The target is YEATS domain-containing protein 4.

Target sequence: MFKKMAEFGPDSGGRVKGVTIVKPIVFGNVARYFGKKREDDGHTHQWTVYVKPYRNEDMSAYVKKIQFKLHESYGNPLRVVTKPPYEITETGWGEFEIIIKIFFIDPNERPVTLYHLLKLFQSDSSAMPKKTVVSEFYDEMIFQDPTAMMQQLLNTTRQLTLGAYKHETEFAELELRTREKLESAKKKTSLEITELKERLKASRENINFLKGEIRRLEEDDQMKEH

Starting minibinder sequence: MKRVMTLEEIKELYEETKAAKDSGDLARMRKAIEKIFERLDKLVGEYELYRYNHLRDNVDYRELPKVQLKFFIENLLFVLEYVIRRAEEEER

Folding the sequences together gives this model.
């Protein structure tokens, strides 16, 4: 009887122990500068914040809704999207943190919360920003010991393949560039350590030489006194 | 040449501005913004901090209602956080 699973029986309580299911996602925003501020509201950018599966799949198979909590200055700042695409498009002139909360079909699975700083401007201080700014990130939803219901939904999710599925960010290239930067920093640090060790060794050799010279001069002075 | 403001002075301005936002007092908030533009304009403007110039040139903060004025201050605080981080890196 499924009653034991729903009530979380003694050893698993309706959860499938020893199972880990990972659902990769991409979240963030794109923003586009109008080129000027609008006269009616002073807004300068259009932006879209979103959550997408990393591989094109129907997230509605296991996601009930996604909430995007906007800054309190927006009308109806708690925006709810119940069907893909899970995105909100708005306009504005300022940046703020968007709290993204992902709710699952099975209410016994805790929601996932993401914090995203809406980006309208590049972090560089160059004179003119790009017309389009992208700030998106790879993350993973991890379902450790999921409910039996949730495991079934996660495992039966159908991939949507009507065309090429792309992200604004080339995550594979970003991973490669990040690895290269880390290896370069590691090599630089290693070279600095080696240089410091060589300088220390040379300094010790010089000290030992000078100690020998001092001892020799002290012996000469003693011989002259006697 | 020495910087227009010391790191400690910038940090004091940050906390003063944050306190003004938290107070909810429109006059206090507007005065804090005015102080930022008076004291930091040369420094942040000369470094071409685009977010600062954007806020200064495109948003008339004197006309904003309370909720949007707080939002404006939050964006100025982002600028101050950046300036503080840069100043801390320079003093290392």
């Amino acid at each position: 009887m499924f009653k034991k699973m729903a009530e979380f029986g003694p050893d698993s309580g309706g959860r499938v122990k020893g199972v880990t299911i990972v659902k990769p996602i991409v979240f963030g925003n794109v923003a586009r500068y109008f080129g000027k501020k609008r006269e009616d509201d002073g807004h300068t950018h259009q932006w879209t914040v979103y959550v997408k599966p990393y591989r094109n799949e129907d997230m509605s198979a296991y996601v009930k809704k996604i909430q995007f909590k906007l800054h309190e200055s927006y009308g109806n700042p708690l925006r709810v999207v119940t069907k893909p695409p899970y995105e909100i498009t708005e306009t504005g002139w300022g940046e703020f943190e968007i709290i993204i909360k992902i709710f699952f079909i099975d209410p016994n699975e805790r929601p996932v919360t993401l914090y995203h700083l809406l980006k309208l401007f590049q972090s560089d201080s160059s004179a003119m920003p790009k017309k389009t700014v992208v700030s998106e990130f790879y993350d993973e939803m991890i379902f450790q010991d999921p409910t039996a219901m949730m495991q079934q939904l996660l495992n039966t999710t159908r991939q949507l393949t009507l065309g090429a599925y792309k992200h604004e960010t080339e995550f594979a290239e970003l991973e490669l560039r990040t690895r290269e930067k880390l290896e370069s920093a590691k090599k630089k640090t290693s070279l600095e350590i080696t240089e410091l060790k060589e300088r220390l060794k040379a300094s010790r050799e010089n000290i030992n030489f000078l100690k020998g010279e001092i001892r020799r001069l002290e012996e000469d002075d003693q011989m002259k006194e006697h | 040449m020495k910087r227009v403001m010391t790191l400690e002075e910038i940090k004091e301005l940050y906390e003063e501005t944050k306190a003004a936002k938290d107070s909810g007092d429109l006059a206090r908030m507007r005065k804090a913004i005015e102080k930022i533009f008076e004291r930091l304009d040369k420094l942040v403007g000369e470094y071409e901090l685009y977010r600062y110039n954007h806020l200064r040139d495109n948003v008339d903060y004197r006309e904003l209602p309370k909720v949007q004025l707080k939002f404006f201050i939050e964006n100025l605080l982002f600028v101050l956080e950046y300036v503080i981080r840069r100043a801390e890196e320079e003093e290392r």

Every structure and every effect on binding described here comes from computation, not experiment.

## Candidate 1: H54F

Q: Does the binder swap H54F improve complementarity with the target?

A: Yes, predicted binding improves, and this becomes the baseline. Histidine hydrogen-bonds to the target's T44 and the backbone of W93. Phenylalanine gives up both bonds, but stays against T44 and F121 and also reaches Y33 and H45. This largely aromatic patch seems to value nonpolar packing above those hydrogen bonds.

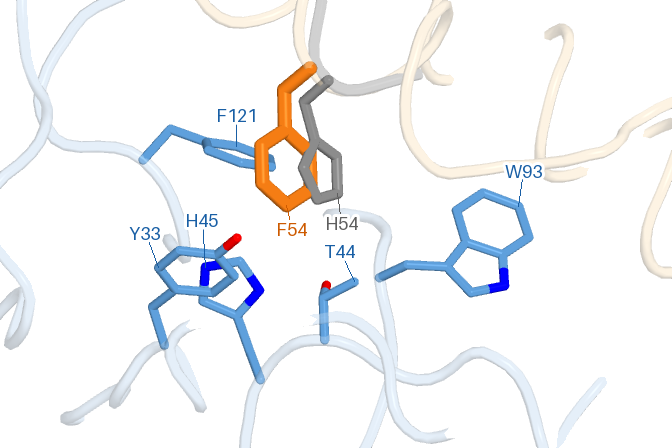
H54F, with the old side chain gray, the new one orange, and target Y33, T44, H45, W93 and F121 blue. Throughout, dashed lines are the polar contacts of just the one model drawn; the text goes by what most predictions agree on, which may be fewer bonds.

## Candidate 2: F71I+N75H+F78A

Q: Does F71I+N75H+F78A weaken or strengthen binding?

A: It weakens predicted binding sharply. Binder position 71 loses the target's E95 and F96, and alanine at 78 lets go of E95 and L117. Histidine at 75 keeps the hydrogen bond to the target's E95 backbone, so lost hydrophobic surface is a plausible cause.

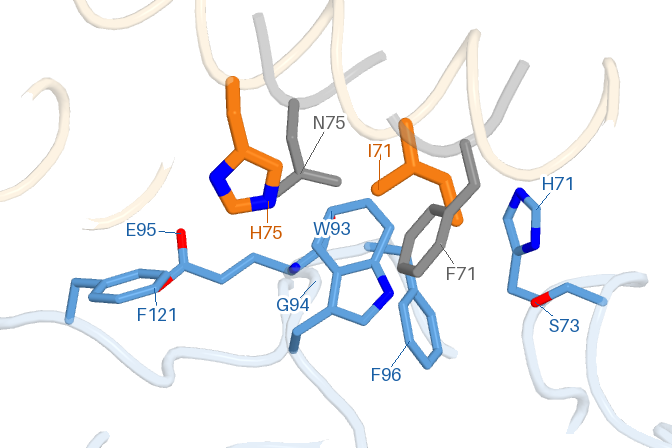
F71I+N75H beside target H71, W93, G94, E95 and F96.

## Candidate 3: R51H+V67K+Y82R

Q: How does R51H+V67K+Y82R alter recognition of the target?

A: Predicted recognition is about the same, and the baseline stays. Position 51 loses salt bridges to the target's E95 and D124, though histidine still touches E95 and F121. Positions 67 and 82 lose target S73 and D124, respectively. The salt bridges appear dispensable.

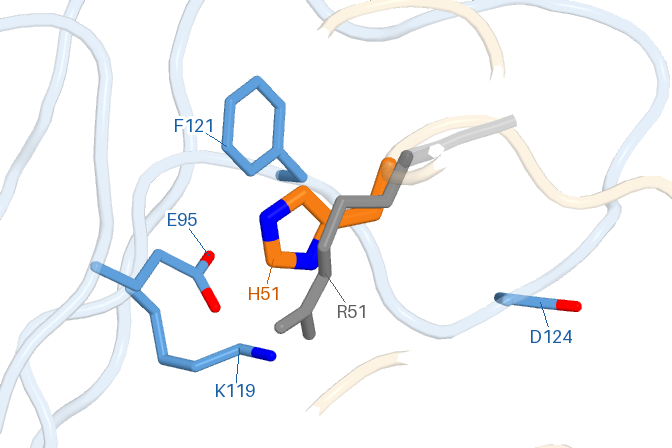
R51H near target E95, K119, F121 and D124.

## Candidate 4: F54Y

Q: Does F54Y improve the fit at the interface?

A: No, predicted binding worsens. Tyrosine meets the same target residues as phenylalanine, while the binder's Y82 leaves target D124. The local contacts don't explain the drop, though partly burying a polar hydroxyl may be costly.

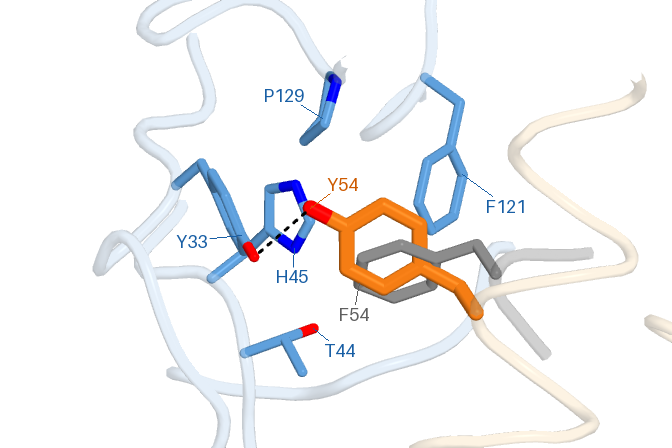
F54Y among target Y33, T44, H45 and F121.

## Candidate 5: Y50L+F54L+F71Y

Q: Does Y50L+F54L+F71Y loosen or tighten binding?

A: Modelled binding is far weaker. Position 50 loses a backbone hydrogen bond with target D124, and 54 no longer reaches target H45. Tyrosine at 71 bonds to the target's G94 backbone but leaves E95, and the binder's E74 loses its bond to target H71. No swap can be blamed alone.

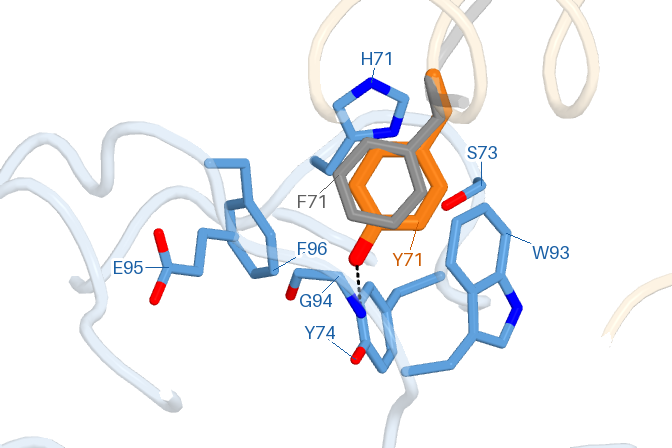
F71Y beside target H71, W93, G94, E95 and F96.

## Candidate 6: N58D

Q: How does N58D change the way the binder recognises the target?

A: Predicted recognition is much worse, and the binder can no longer be placed reliably. Asparagine only grazes the target's K37 and T44. A negative charge near lysine might look attractive, and the contacts don't reveal why it fares so poorly.

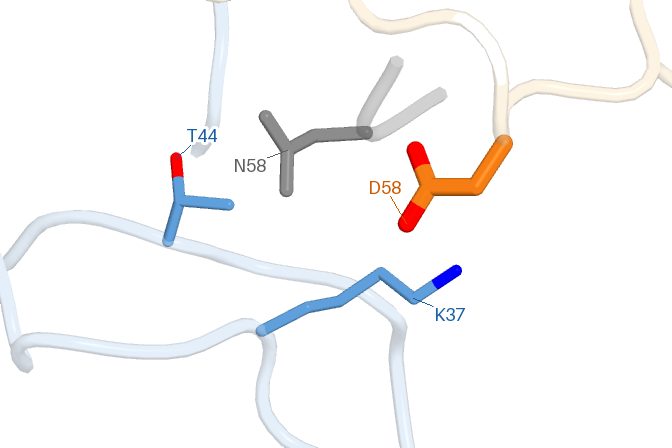
N58D overlaid on the baseline's pose, near target K37 and T44.

## Candidate 7: Y50S+Y82R

Q: Does Y50S+Y82R make the surfaces more complementary?

A: No, computed binding worsens. Tyrosine at 50 lies against the target's F121 and P129, whereas little serine only skims the surface. Arginine at 82 trades contact with target D124 for a place near the positive K119. Lost packing and repulsion could both contribute.

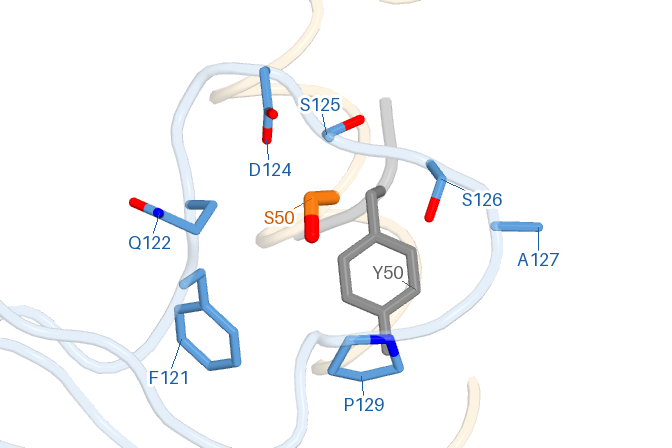
Y50S near target F121, Q122, S126 and P129.

## Candidate 8: Y50V+F72V

Q: Does Y50V+F72V weaken or strengthen binding?

A: It weakens predicted binding. Valine at 50 keeps the target's P129 but exchanges F121 for S126. Valine at 72 still meets target W93, although the binder's L64 no longer does. Short branched side chains probably cover these target rings less well than the aromatics do.

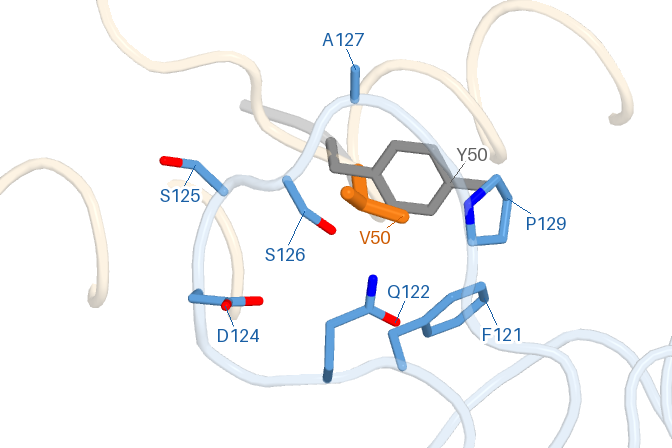
Y50V near target F121, S126 and P129.

## Candidate 9: E48K

Q: How does E48K affect recognition?

A: Predicted recognition is essentially unchanged, so the swap is not kept. Either side chain just brushes the target's S125 and S126. This binder loop position seems too peripheral for a charge reversal to matter.

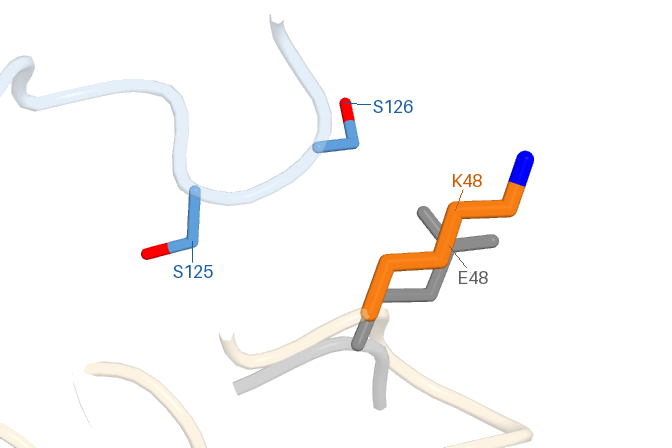
E48K beside target S125 and S126.

## Candidate 10: V59W+E74H+Y82N

Q: Does V59W+E74H+Y82N improve complementarity?

A: No, modelled binding worsens. Tryptophan at 59 keeps target W93 and adds K37. However, position 74 exchanges its hydrogen bond to target H71 for contact with F96, and 82 disengages. The binder's F54, L64 and V67 also lose some packing, suggesting that the disturbance spreads.

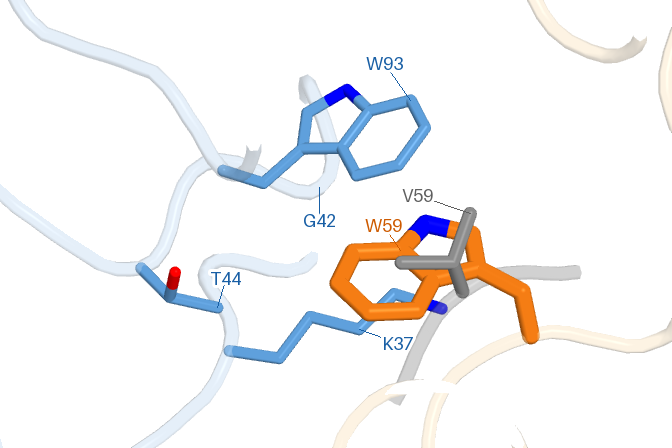
V59W near target K37, G42, T44 and W93.

## Candidate 11: R51G+F54V+L55V

Q: Is binding weaker or stronger with R51G+F54V+L55V?

A: It is predicted to be far weaker. Glycine removes the salt bridges at 51, valine at 54 falls short of target Y33 and H45, and position 55 shifts from target W93 to F121. Shrinking these neighbours together probably leaves this face of the helix underpacked.

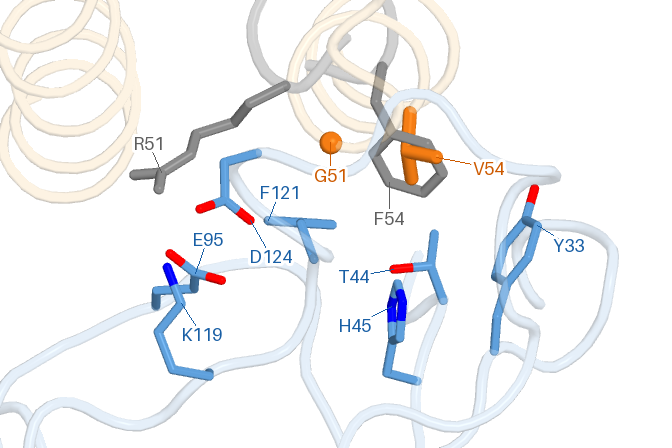
R51G+F54V with target Y33, T44, H45, E95 and F121.

## Candidate 12: K2R+E74G

Q: What does K2R+E74G do to recognition?

A: Predicted recognition worsens greatly. Position 2 has no lasting target contact either way, which points to E74G as the likelier cause. Glycine removes the hydrogen bond to target H71, and its flexibility may also destabilise the binder's fourth helix.

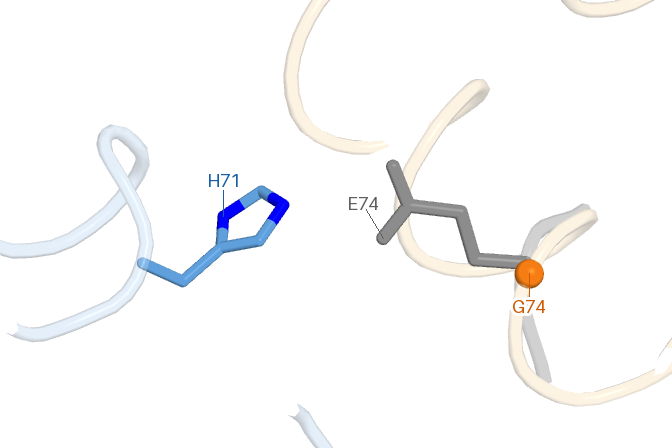
E74G opposite target H71.

## Candidate 13: R51Q+V59I+V67I

Q: Does R51Q+V59I+V67I improve the fit to the target?

A: Yes, predicted binding improves, and all three swaps join the baseline. Glutamine stays against the target's F121, giving up the salt bridges but also the like-charge encounter with K119. The isoleucines keep the valines' partners: target W93 for 59, and target E72 and S73 for 67. The binder's N58 also gains a backbone hydrogen bond to target K37. Reduced repulsion and fuller packing may both help, but their shares can't be separated.

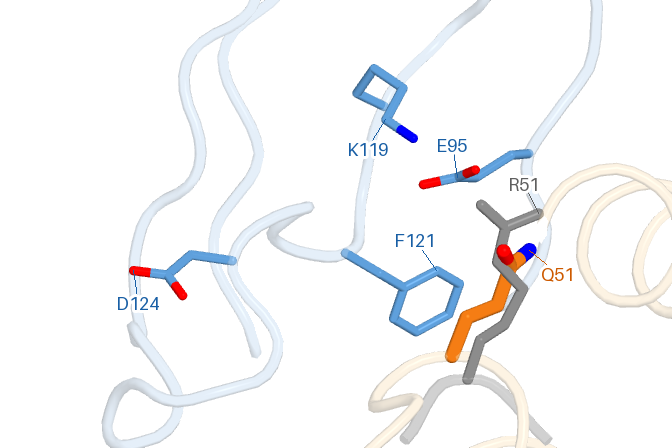
R51Q near target E95, K119, F121 and D124.

## Candidate 14: I59P

Q: Does I59P weaken or strengthen binding?

A: It weakens computed binding. Proline still touches target W93, but the binder's L64 loses that ring and N58 loses its hydrogen bond to target K37. Proline's constrained backbone probably reshapes the loop that positions them.

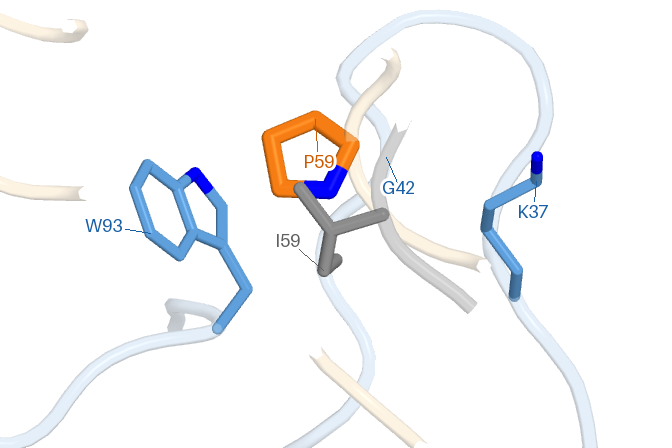
I59P beside target K37, G42 and W93.

## Candidate 15: Q51R+I59Q+I67G

Q: How does Q51R+I59Q+I67G alter recognition?

A: Predicted recognition worsens. Arginine regains the salt bridge to target E95, along with its closeness to K119. Glutamine at 59 adds a hydrogen bond to the target's G42 backbone, while glycine at 67 abandons target E72 and S73. The added polar contacts apparently don't cover the costs.

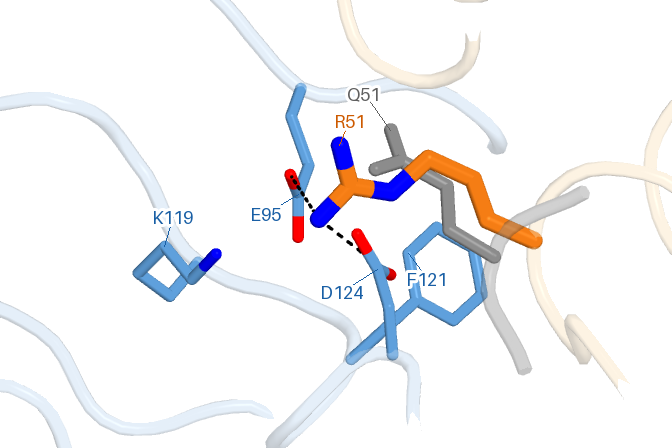
Q51R near target E95, K119, F121 and D124.

## Candidate 16: F54R+F71S+F72M

Q: Does F54R+F71S+F72M give a more complementary interface?

A: No, predicted binding worsens, and the binder docks differently. Arginine at 54 pairs with target D139 and E140, serine at 71 bonds to the target's Y115 backbone, and methionine at 72 finds no stable partner. The phenylalanines likely help anchor the baseline's pose.

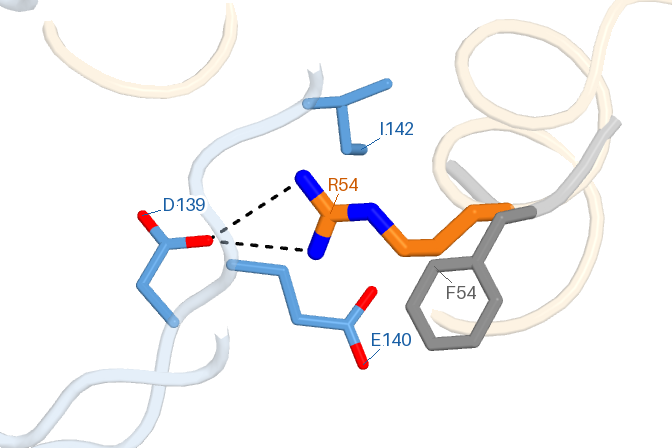
F54R near target D139, E140 and I142, with the baseline overlaid on the new pose.

## Candidate 17: E48R+Q51K+N75R

Q: Does E48R+Q51K+N75R loosen or tighten binding?

A: Predicted binding is much weaker, with no trustworthy pose from which to read new contacts. In the baseline, N75 nestles against target G94 and bonds to the backbone of E95. Arginine may not fit there, and the added positive charge could repel target K119.

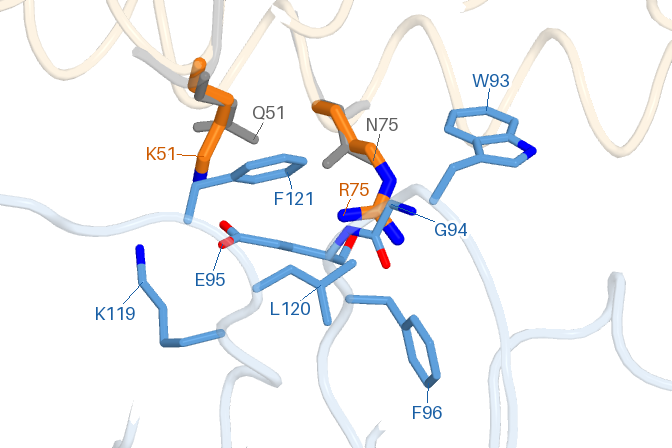
Q51K+N75R overlaid on the baseline's pose, near target G94, E95, K119 and F121.

## Candidate 18: I36L+F78L

Q: How does I36L+F78L change recognition of the target?

A: Predicted recognition improves, and both swaps are kept. Leucine at 78 meets the target's E95 and L117, just as phenylalanine does, while position 36 has no steady target contact before or after. The contacts leave the gain unexplained. Leucine may sit more comfortably at 78, or I36L may adjust the binder's own packing.

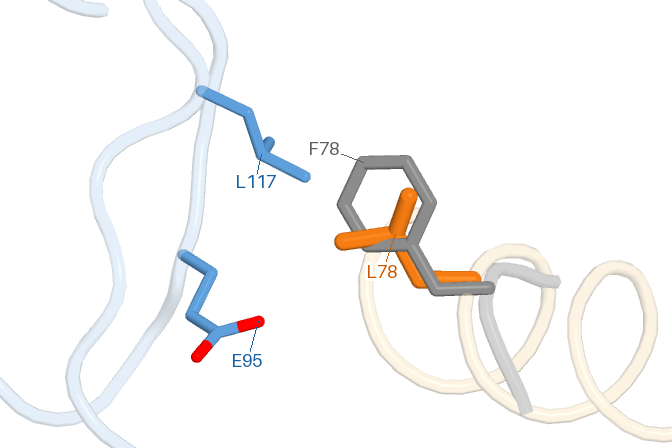
F78L against target E95 and L117.

## The resulting design

Candidate 18 is the best overall. It carries I36L+R51Q+H54F+V59I+V67I+F78L and is predicted to bind far better than the starting design, with a confidently modelled interface.

Final sequence: MKRVMTLEEIKELYEETKAAKDSGDLARMRKAIEKLFERLDKLVGEYELYQYNFLRDNIDYRELPKIQLKFFIENLLLVLEYVIRRAEEEER

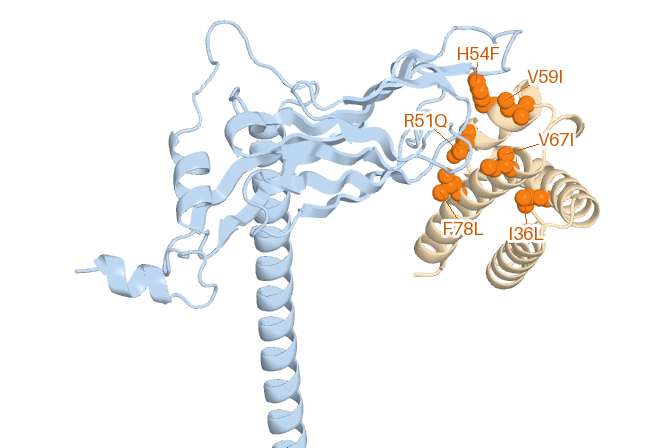
The final complex, with the target pale blue, the binder pale orange, and side chains that differ from the start as orange spheres.

## What this target wants

The predictions favor hydrophobic cover for the target's aromatic residues. The clearest case is phenylalanine at binder position 54, against target Y33, T44, H45 and F121, where it beats both histidine and tyrosine. Combined swaps suggest keeping the binder's Y50 against target F121 and P129, and its F71 along the target loop from W93 to F96. The binder's L55, I59, L64 and F72 surround target W93, and the best design uses medium-sized aliphatic side chains at 67 and 78.

The favored designs also keep a few polar links: binder E74 to target H71, binder N75 to the target's E95 backbone and, in the best, binder N58 to target K37. Neutral glutamine serves at 51, where salt bridges seem optional, and charge at 48 appears to matter little.

The predictions argue against aspartate at 58 and proline at 59. With less certainty, because the swaps come in groups, they also disfavor glycine at 67 or 74, small replacements for the aromatic anchors, and piling up positive charge near target K119.